Interviewer: What chemical problem does this site pose?

Designer: It mixes greasy and charged surface. Exposed strands offer isoleucine, valine, leucine and proline side chains, which want nonpolar partners, but acidic and basic residues sit among them, along with backbone groups that want hydrogen bonds. A binder has to satisfy both.

Interviewer: The target is a DUF1795 domain-containing protein from a Chitinivibrionales bacterium, and the binder is a nanobody. Both are numbered sequentially along the chain shown.

Target: MRHFMRPRFAAPALAILALQCAAPLEHFYPDTYFPADGVYQNKSLRFSLTFRGGWRLTTDPRDMRGASRNFARELQERHAELLFAGTTVEGNQGVRGIAANLNIPYNEYADRIREINREDVHEDLGITETIIDGIPMVRWDYTVSGFRFVEFFFVLDTYNVRIAFWTRPAIFERFESVYLDIMSSLDFISRY

Starting binder: QVQLQESGGGLVQPGGSLRLSCAASGSISSIYLMGWYRQPPGKQREWVATILQDGKKFYADSVKGRFAISRDNAKNTVYLQMNDLKPEDTAVYYCNARLNGIRSWGQGTQVTVSS

This is the structural model for those sequences.
């Protein structure tokens, strides 16, 4: 049971990912999280996000535990990468980022992930199209294992990226704006 | 990395039209996403329009129906046709592309909509 977060936060209800064959991601330029500023940077994909509101992220799969570590290993076997996983310091909200070099349209990526995970998803609350800083995305709302998720699917060059946030359903509306704020902080010129 | 150069800005009366051009230093056929942004006086840069490699187009609500983005891969150029211009459209307009992880910006072209 993990968490790289809090033990009593059940293992993150991560949607199972099965990917088509894709070229391996470059692993020579590790991503980094700067907790003092709340900034995540990925030097290989050259983007950053700012996590306002007291988030603790793990970017190294070796520091992950339990279900998150197994999920990261399963992704690597399918030529995808768990870029980061984390929670708020209060342990009541979670986040993960996944990338794969599939080079497919962002909406097709979302459709494939929804289909692959159809049997694990309790409620599929639907998709909407959105645009953040000029990047078209699919937003998918769903529930798994008693948690309420929102996941964003987009493309950076040839890389298909998805970022999911989750919390308990009862408090999702309170924190949805935090997830939108984090996504709106997406920046494409990495400094570190 | 691609270098971008905007042109076509100028002074125009309300209701007028302008066509901005963004010439690239190399082929744009492999660039997934290109777009136009603008920075109004005293404000932060804001997104205007996006065009994908497959030709799909997206517009900010403030310009939908008045602006049209297009790309010509043979000329390595992206265009922004701006019609029914309003004083609120006054800004420096920037072209943008992301290639091999690097987001490239042009130097900008001034558009002024004034009587």

Designer: Everything here about structure and binding is computed, not measured. In the starting model, binder Tyr32, Leu33, Leu52 and Phe58, from the first two loops, cover target Val155, Ile135, Pro136 and Ile131. The third loop brings Arg98 to target Asp157 and Arg103 to target Asp133.

Interviewer: Take the first variant: arginine 98 to leucine, glycine 101 to asparagine and arginine 103 to lysine. Which binds more strongly, it or the parent?

Designer: The variant, by a large predicted margin, so all three mutations carry forward. Arg98 gives up a salt bridge with target Asp157, and Leu98 keeps only packing on Phe188. Asn101 adds side-chain hydrogen bonds to the backbone of Leu45 and Asp157, and Lys103 keeps the Asp133 salt bridge. Asn101's new polar contacts may outweigh the lost charge pair, though the three changes aren't separated.

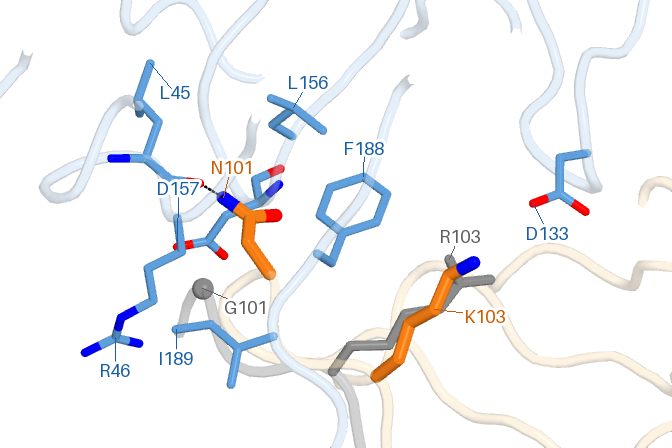
Arginine 103 to lysine and glycine 101 to asparagine, old side chains gray and new ones orange, near target Asp133, Leu45 and Asp157 in blue. The close-ups each come from a single predicted structure, whose polar contacts are dashed; the text counts only contacts that most of the models share.

Interviewer: Next, threonine 50 to serine, leucine 52 to aspartate and lysine 56 to arginine. Does this variant bind more tightly than the parent?

Designer: No, predicted binding is much weaker, and the parent stays. Ser50 keeps the hydrogen bond to the backbone of target Gly134, and Arg56 keeps its contacts with Tyr106 and Glu129. Leu52, however, packs on Pro136, and Asp52 finds no steady partner. A charged side chain probably suits that nonpolar spot poorly.

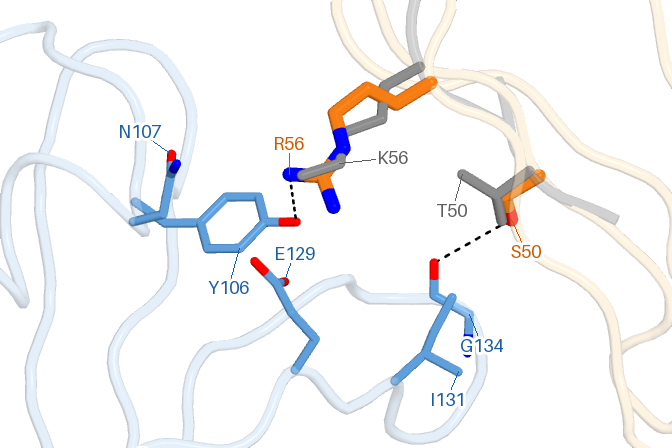
Lysine 56 to arginine and threonine 50 to serine, near target Tyr106, Glu129 and Gly134.

Interviewer: Would tyrosine 32 to phenylalanine, phenylalanine 58 to arginine and isoleucine 102 to methionine be worth keeping?

Designer: No, predicted binding declines sharply. In the parent, Tyr32 packs on target Val155, Phe58 on Ile131 and Pro136, and Ile102 on Arg46 and Arg191. The variant has no reliable modelled placement, so its new contacts can't be read. Putting a charge where Phe58 meets nonpolar residues is a plausible problem, but it isn't isolated.

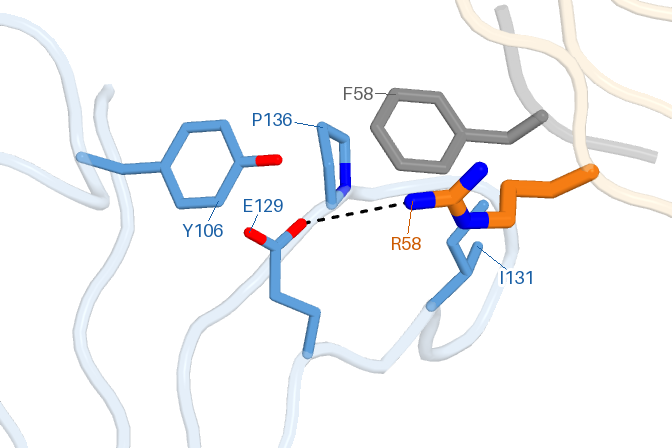
Phenylalanine 58 to arginine, near target Ile131, Pro136 and Glu129.

Interviewer: Is the variant with leucine 33 to tryptophan, lysine 56 to phenylalanine and leucine 98 to phenylalanine predicted to be the better binder?

Designer: No, it's predicted to be much worse. The parent's Leu33 packs on target Ile135, Leu98 packs on Phe188, and Lys56 pairs with Glu129 and hydrogen-bonds to Tyr106. Phe56 can't make that charge pair, and the two larger side chains may crowd their sites. With no dependable pose, that remains a guess.

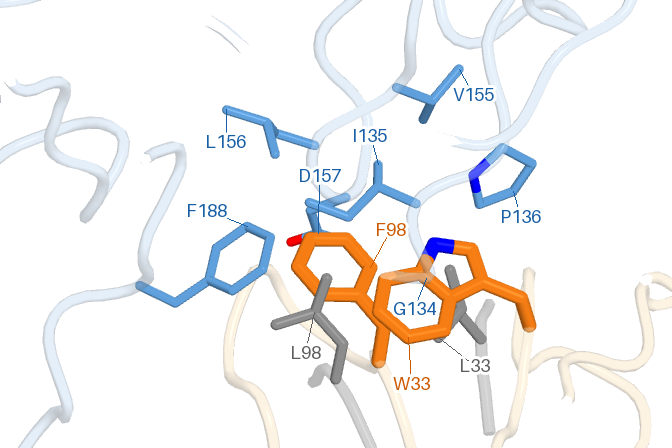
Leucine 33 to tryptophan and leucine 98 to phenylalanine, near target Ile135, Val155 and Phe188.

Interviewer: Would the binder bind better or worse after asparagine 101 to leucine, isoleucine 102 to alanine and serine 104 to aspartate?

Designer: Much worse, according to the prediction. Asn101 loses its hydrogen bonds to the backbone of target Leu45 and Asp157, and Leu101 and Ala102 make only slight contact with Arg46. Lys103 also loses its backbone pairing with Ile189 and Arg191. Leucine's side chain can't hydrogen-bond, which probably contributes. New contacts from Leu99 and Asn100 don't rescue the variant.

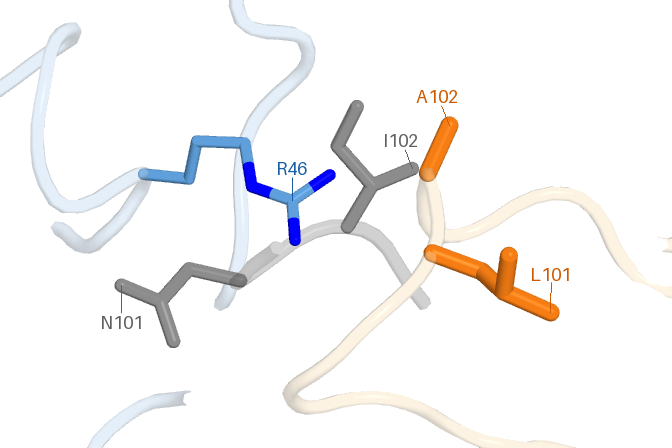
Asparagine 101 to leucine and isoleucine 102 to alanine, with the old binder laid onto the new pose, near target Arg46.

Interviewer: Gain, loss or no change from tyrosine 32 to leucine, asparagine 101 to serine and serine 104 to leucine?

Designer: A large predicted loss. Leu32 still packs on target Val155, and position 104 still only grazes Arg191. Ser101 keeps a hydrogen bond to Leu45's backbone, but its side chain no longer makes the one to Asp157's; its own backbone bonds there instead. Serine's shorter reach may matter, but the contacts don't fully explain so large a drop.

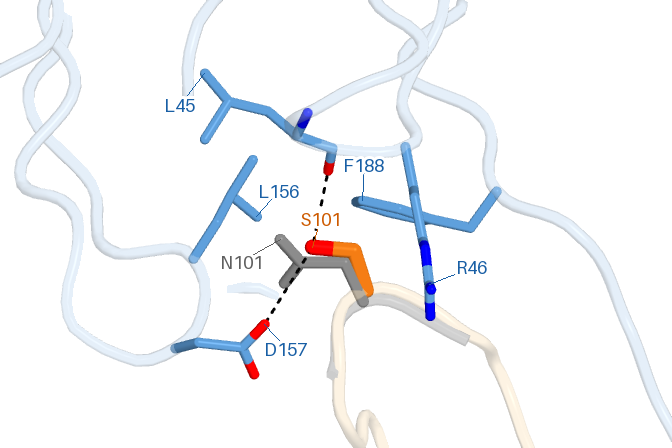
Asparagine 101 to serine, near target Leu45, Arg46 and Asp157.

Interviewer: Rank tyrosine 32 to isoleucine, leucine 98 to glycine and asparagine 100 to tryptophan against the parent.

Designer: The parent is predicted to bind far more strongly. Ile32 and Gly98 make no steady contact, whereas Tyr32 and Leu98 pack on target Val155 and Phe188. Trp100 does pack on Pro105, Tyr106 and Val155, but the binder shifts, and Leu33 loses Ile135 while Thr50 loses its hydrogen bond to Gly134. The bulk of Trp100 may drive that shift.

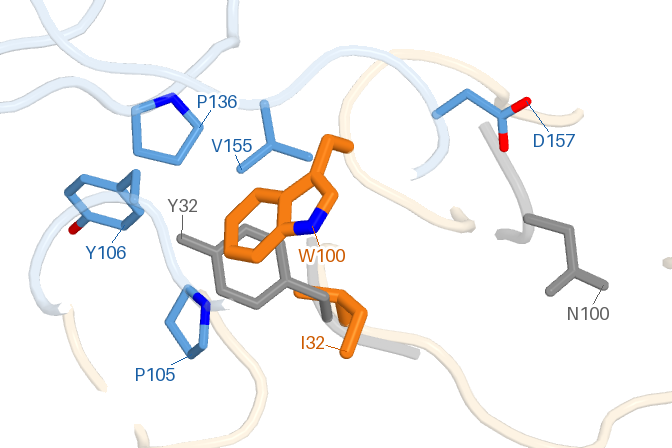
Asparagine 100 to tryptophan and tyrosine 32 to isoleucine, with the old binder laid onto the new pose, near target Tyr106 and Val155.

Interviewer: With leucine 98 to methionine, leucine 99 to lysine and lysine 103 to arginine, does the variant bind the target more tightly?

Designer: Yes, it's predicted to bind more tightly, by a plain margin, and it becomes the new parent with all three mutations. Met98 still packs on target Phe188, and Lys99 has no steady contact. Arg103 keeps the Asp133 salt bridge and adds a hydrogen bond to that residue's backbone, while Lys56 loses its salt bridge with Glu129. Arginine's extra hydrogen-bonding capacity may help, but the gain belongs to the set.

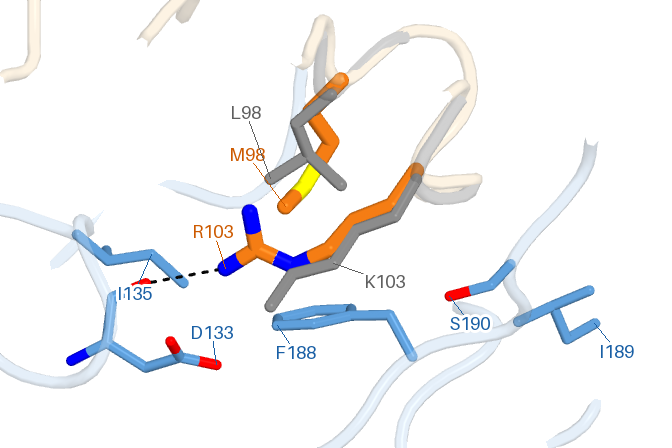
Lysine 103 to arginine and leucine 98 to methionine, near target Asp133, Phe188 and Ile189.

Interviewer: If leucine 52 to valine, asparagine 101 to leucine and arginine 103 to lysine were adopted, would they be worth keeping?

Designer: No, predicted binding falls a long way. Leu101 packs on more target residues than Asn101 did, including Arg46 and Tyr159, but loses the side-chain hydrogen bonds to Leu45 and Asp157. Lys103 keeps only its packing on Phe188, without the Asp133 salt bridge. Val52 hardly reaches Pro136. Extra greasy contact apparently doesn't repay the lost polar ones.

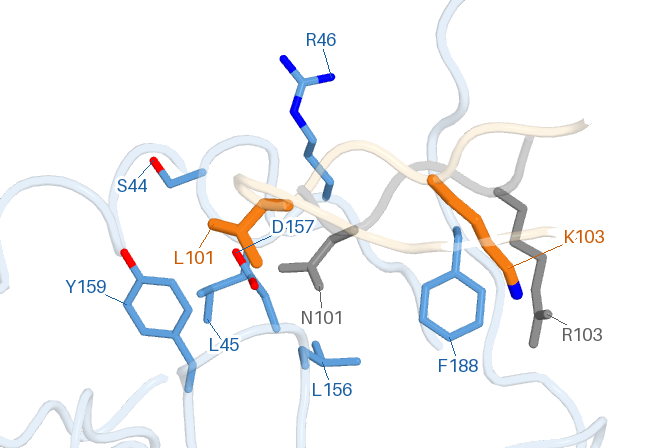
Asparagine 101 to leucine and arginine 103 to lysine, near target Leu45, Asp157, Tyr159 and Phe188.

Interviewer: Is the variant with phenylalanine 58 to tryptophan, isoleucine 102 to tryptophan and serine 104 to threonine the better binder?

Designer: No, it's predicted to be worse, by a plain margin. Trp58 still covers target Ile131 and Pro136 and adds Glu129 and Thr130, but loses Tyr106. Trp102 loses Ile189. Asn101, though unmutated, drops its hydrogen bonds to Leu45 and Asp157. The bulkier side chains may disturb that region, so added surface doesn't bring a predicted gain.

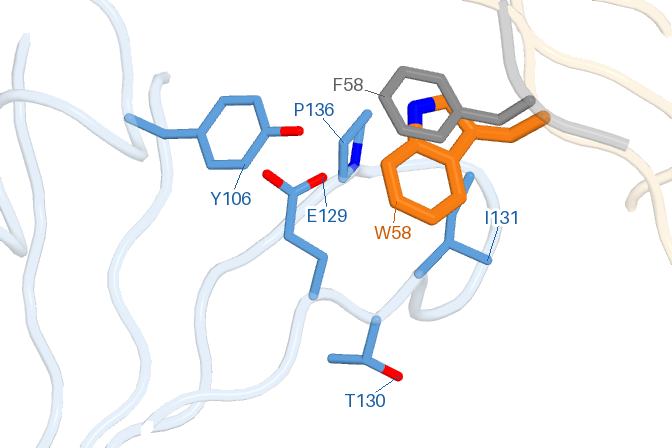
Phenylalanine 58 to tryptophan, near target Tyr106, Glu129, Ile131 and Pro136.

Interviewer: Better or worse after tyrosine 32 to arginine, threonine 50 to arginine and arginine 103 to tyrosine?

Designer: Much worse, as predicted. Tyr103 can't replace Arg103's salt bridge with target Asp133, and Arg32 puts a charge where Tyr32 packs on Val155. Either could hurt. The variant's modelled position is too uncertain to say which matters, or what becomes of Thr50's hydrogen bond to Gly134.

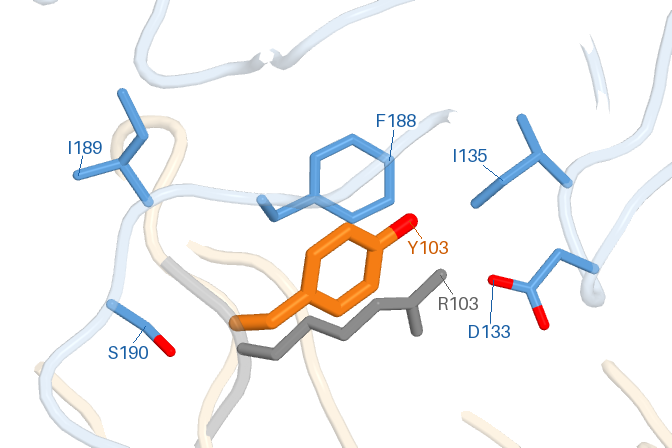
Arginine 103 to tyrosine, near target Asp133, Phe188 and Ile189.

Interviewer: Leucine 33 to methionine, threonine 50 to alanine and arginine 103 to glutamine: gain, loss or no change?

Designer: A large predicted loss. Gln103 is polar but uncharged, so it can't form the salt bridge with target Asp133, and Ala50 has no side-chain group to hydrogen-bond to Gly134's backbone. Those are reasonable suspects. Met33 stays nonpolar opposite Ile135, but again no trustworthy pose shows what it does.

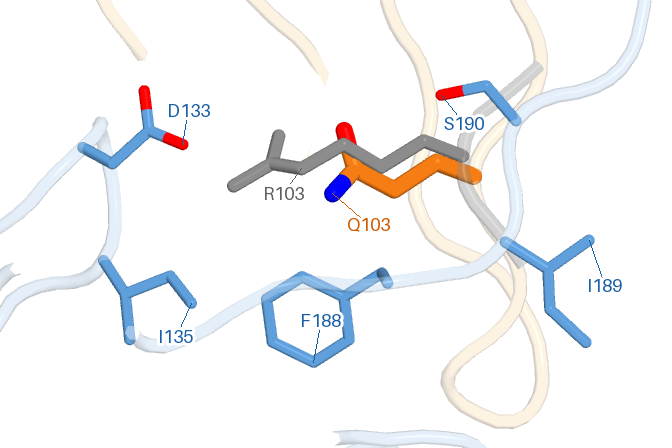
Arginine 103 to glutamine, with the variant laid onto the earlier design's pose, near target Asp133, Phe188 and Ile189.

Interviewer: Which binds more strongly, the parent or the variant with tyrosine 32 to asparagine, arginine 103 to lysine and serine 104 to alanine?

Designer: The parent, by a large predicted margin. Asn32 loses the packing on target Val155, where a small polar side chain is probably a poor substitute. Lys103 keeps the Asp133 salt bridge and the backbone pairing with Ile189 and Arg191, losing only the hydrogen bond to Asp133's backbone. Ala104, like Ser104, just grazes Arg191.

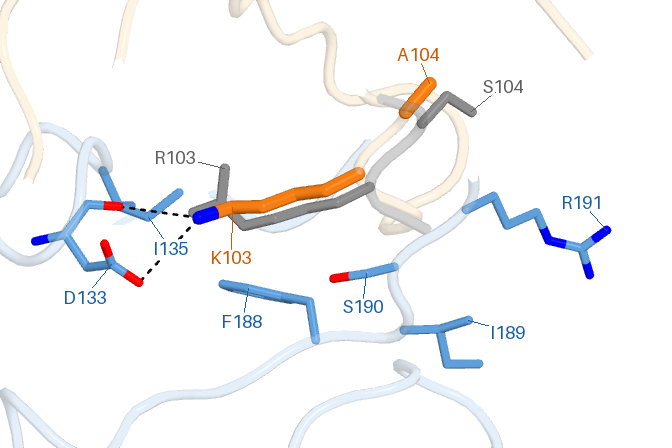
Arginine 103 to lysine and serine 104 to alanine, near target Asp133, Ile189 and Arg191.

Interviewer: Do tyrosine 32 to tryptophan, methionine 98 to glutamate and asparagine 101 to methionine tighten binding?

Designer: No, binding is predicted to be much weaker. Trp32 still packs on target Val155. Glu98 has only faint contact with Phe188 and sits near Asp157, where two negative charges would tend to repel. Met101 gains packing on Arg46 and Tyr159 but loses Asn101's side-chain hydrogen bonds. Either change could contribute.

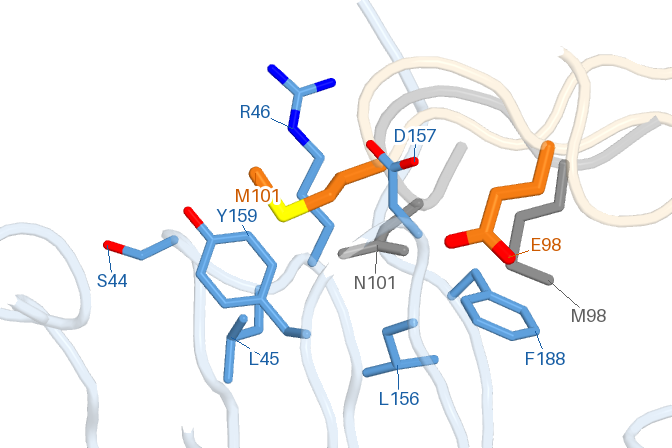
Asparagine 101 to methionine and methionine 98 to glutamate, near target Leu45, Asp157, Tyr159 and Phe188.

Interviewer: Would phenylalanine 58 to alanine, asparagine 100 to glutamine and asparagine 101 to valine be worth adopting?

Designer: No, they bring a large predicted decline. Ala58 is too small to replace Phe58's cover over target Tyr106, Ile131 and Pro136, and Val101 can't make Asn101's side-chain hydrogen bonds. Both losses are plausible causes, but the variant has no clear modelled pose to test them against. Gln100's role is equally unclear.

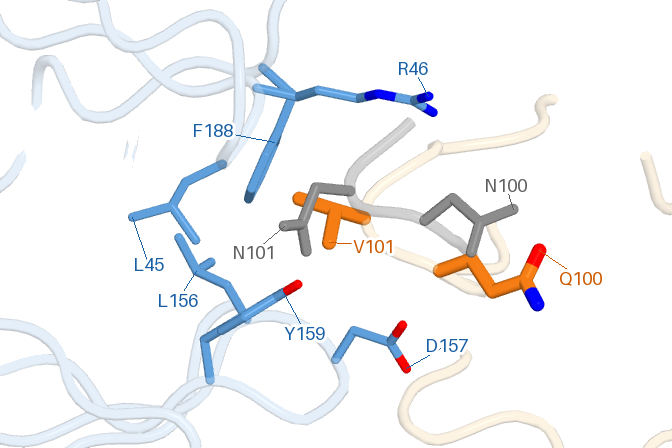
Asparagine 101 to valine and asparagine 100 to glutamine, near target Leu45, Arg46 and Asp157.

Interviewer: And is the variant with leucine 33 to glutamine, asparagine 100 to tyrosine and asparagine 101 to arginine predicted to be better?

Designer: No, far worse, despite new contacts. Arg101 forms a salt bridge with target Glu26 and reaches Tyr159, and Gln33 hydrogen-bonds to Gly134's backbone. But Gln33 gives up Leu33's packing on Ile135, and Arg103 loses its hydrogen bond to Asp133's backbone and part of its backbone pairing. Polar Gln33 probably fits the nonpolar patch less well.

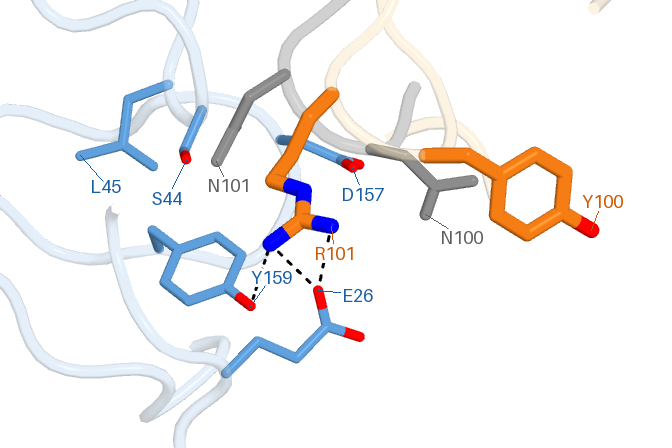
Asparagine 101 to arginine and asparagine 100 to tyrosine, with the old binder laid onto the new pose, near target Glu26, Asp157 and Tyr159.

Interviewer: Which design finishes as the best?

Designer: The one carrying methionine 98, lysine 99, asparagine 101 and arginine 103. Position 103 went to lysine and came back, so only three residues differ from the start. It's predicted to bind far more strongly than the starting binder.

Final binder: QVQLQESGGGLVQPGGSLRLSCAASGSISSIYLMGWYRQPPGKQREWVATILQDGKKFYADSVKGRFAISRDNAKNTVYLQMNDLKPEDTAVYYCNAMKNNIRSWGQGTQVTVSS

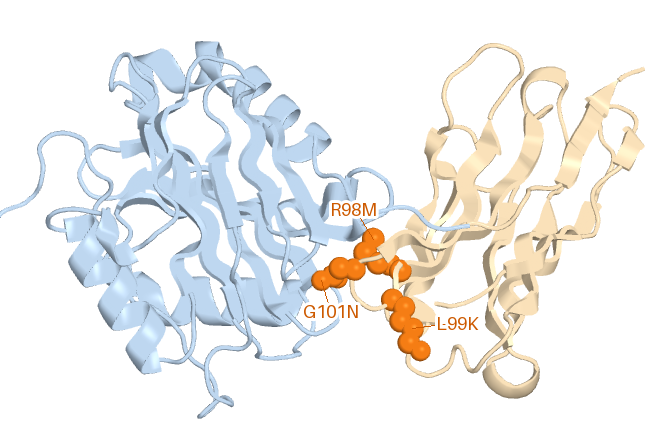
The whole final complex, target pale blue and binder pale orange, with the side chains that differ from the start as orange spheres.

Interviewer: So what does this target want from a binder?

Designer: The predictions favor a nonpolar surface with a few well-placed polar groups. Tyr32, Leu33, Leu52 and Phe58 cover target Val155, Ile135, Pro136 and Ile131, and no replacement tried at those positions came out ahead. Charges there look risky, and extra bulk didn't help.

At 101, they favor asparagine, whose side chain hydrogen-bonds to the backbone of Leu45 and Asp157. Leucine, methionine, valine, serine and arginine all appeared in weaker variants, even when they touched more of the target. At 103, they favor a positive charge facing Asp133. Arginine is in the best design, but lysine also served in an improved one. At 98, a flexible nonpolar side chain against Phe188 looks suitable; glycine, phenylalanine and glutamate came in losing sets.

Thr50's hydrogen bond to Gly134 looks worth keeping, though serine kept it in a variant that still lost. Every variant combined three mutations, so these are preferences for whole sets, not proof about single residues.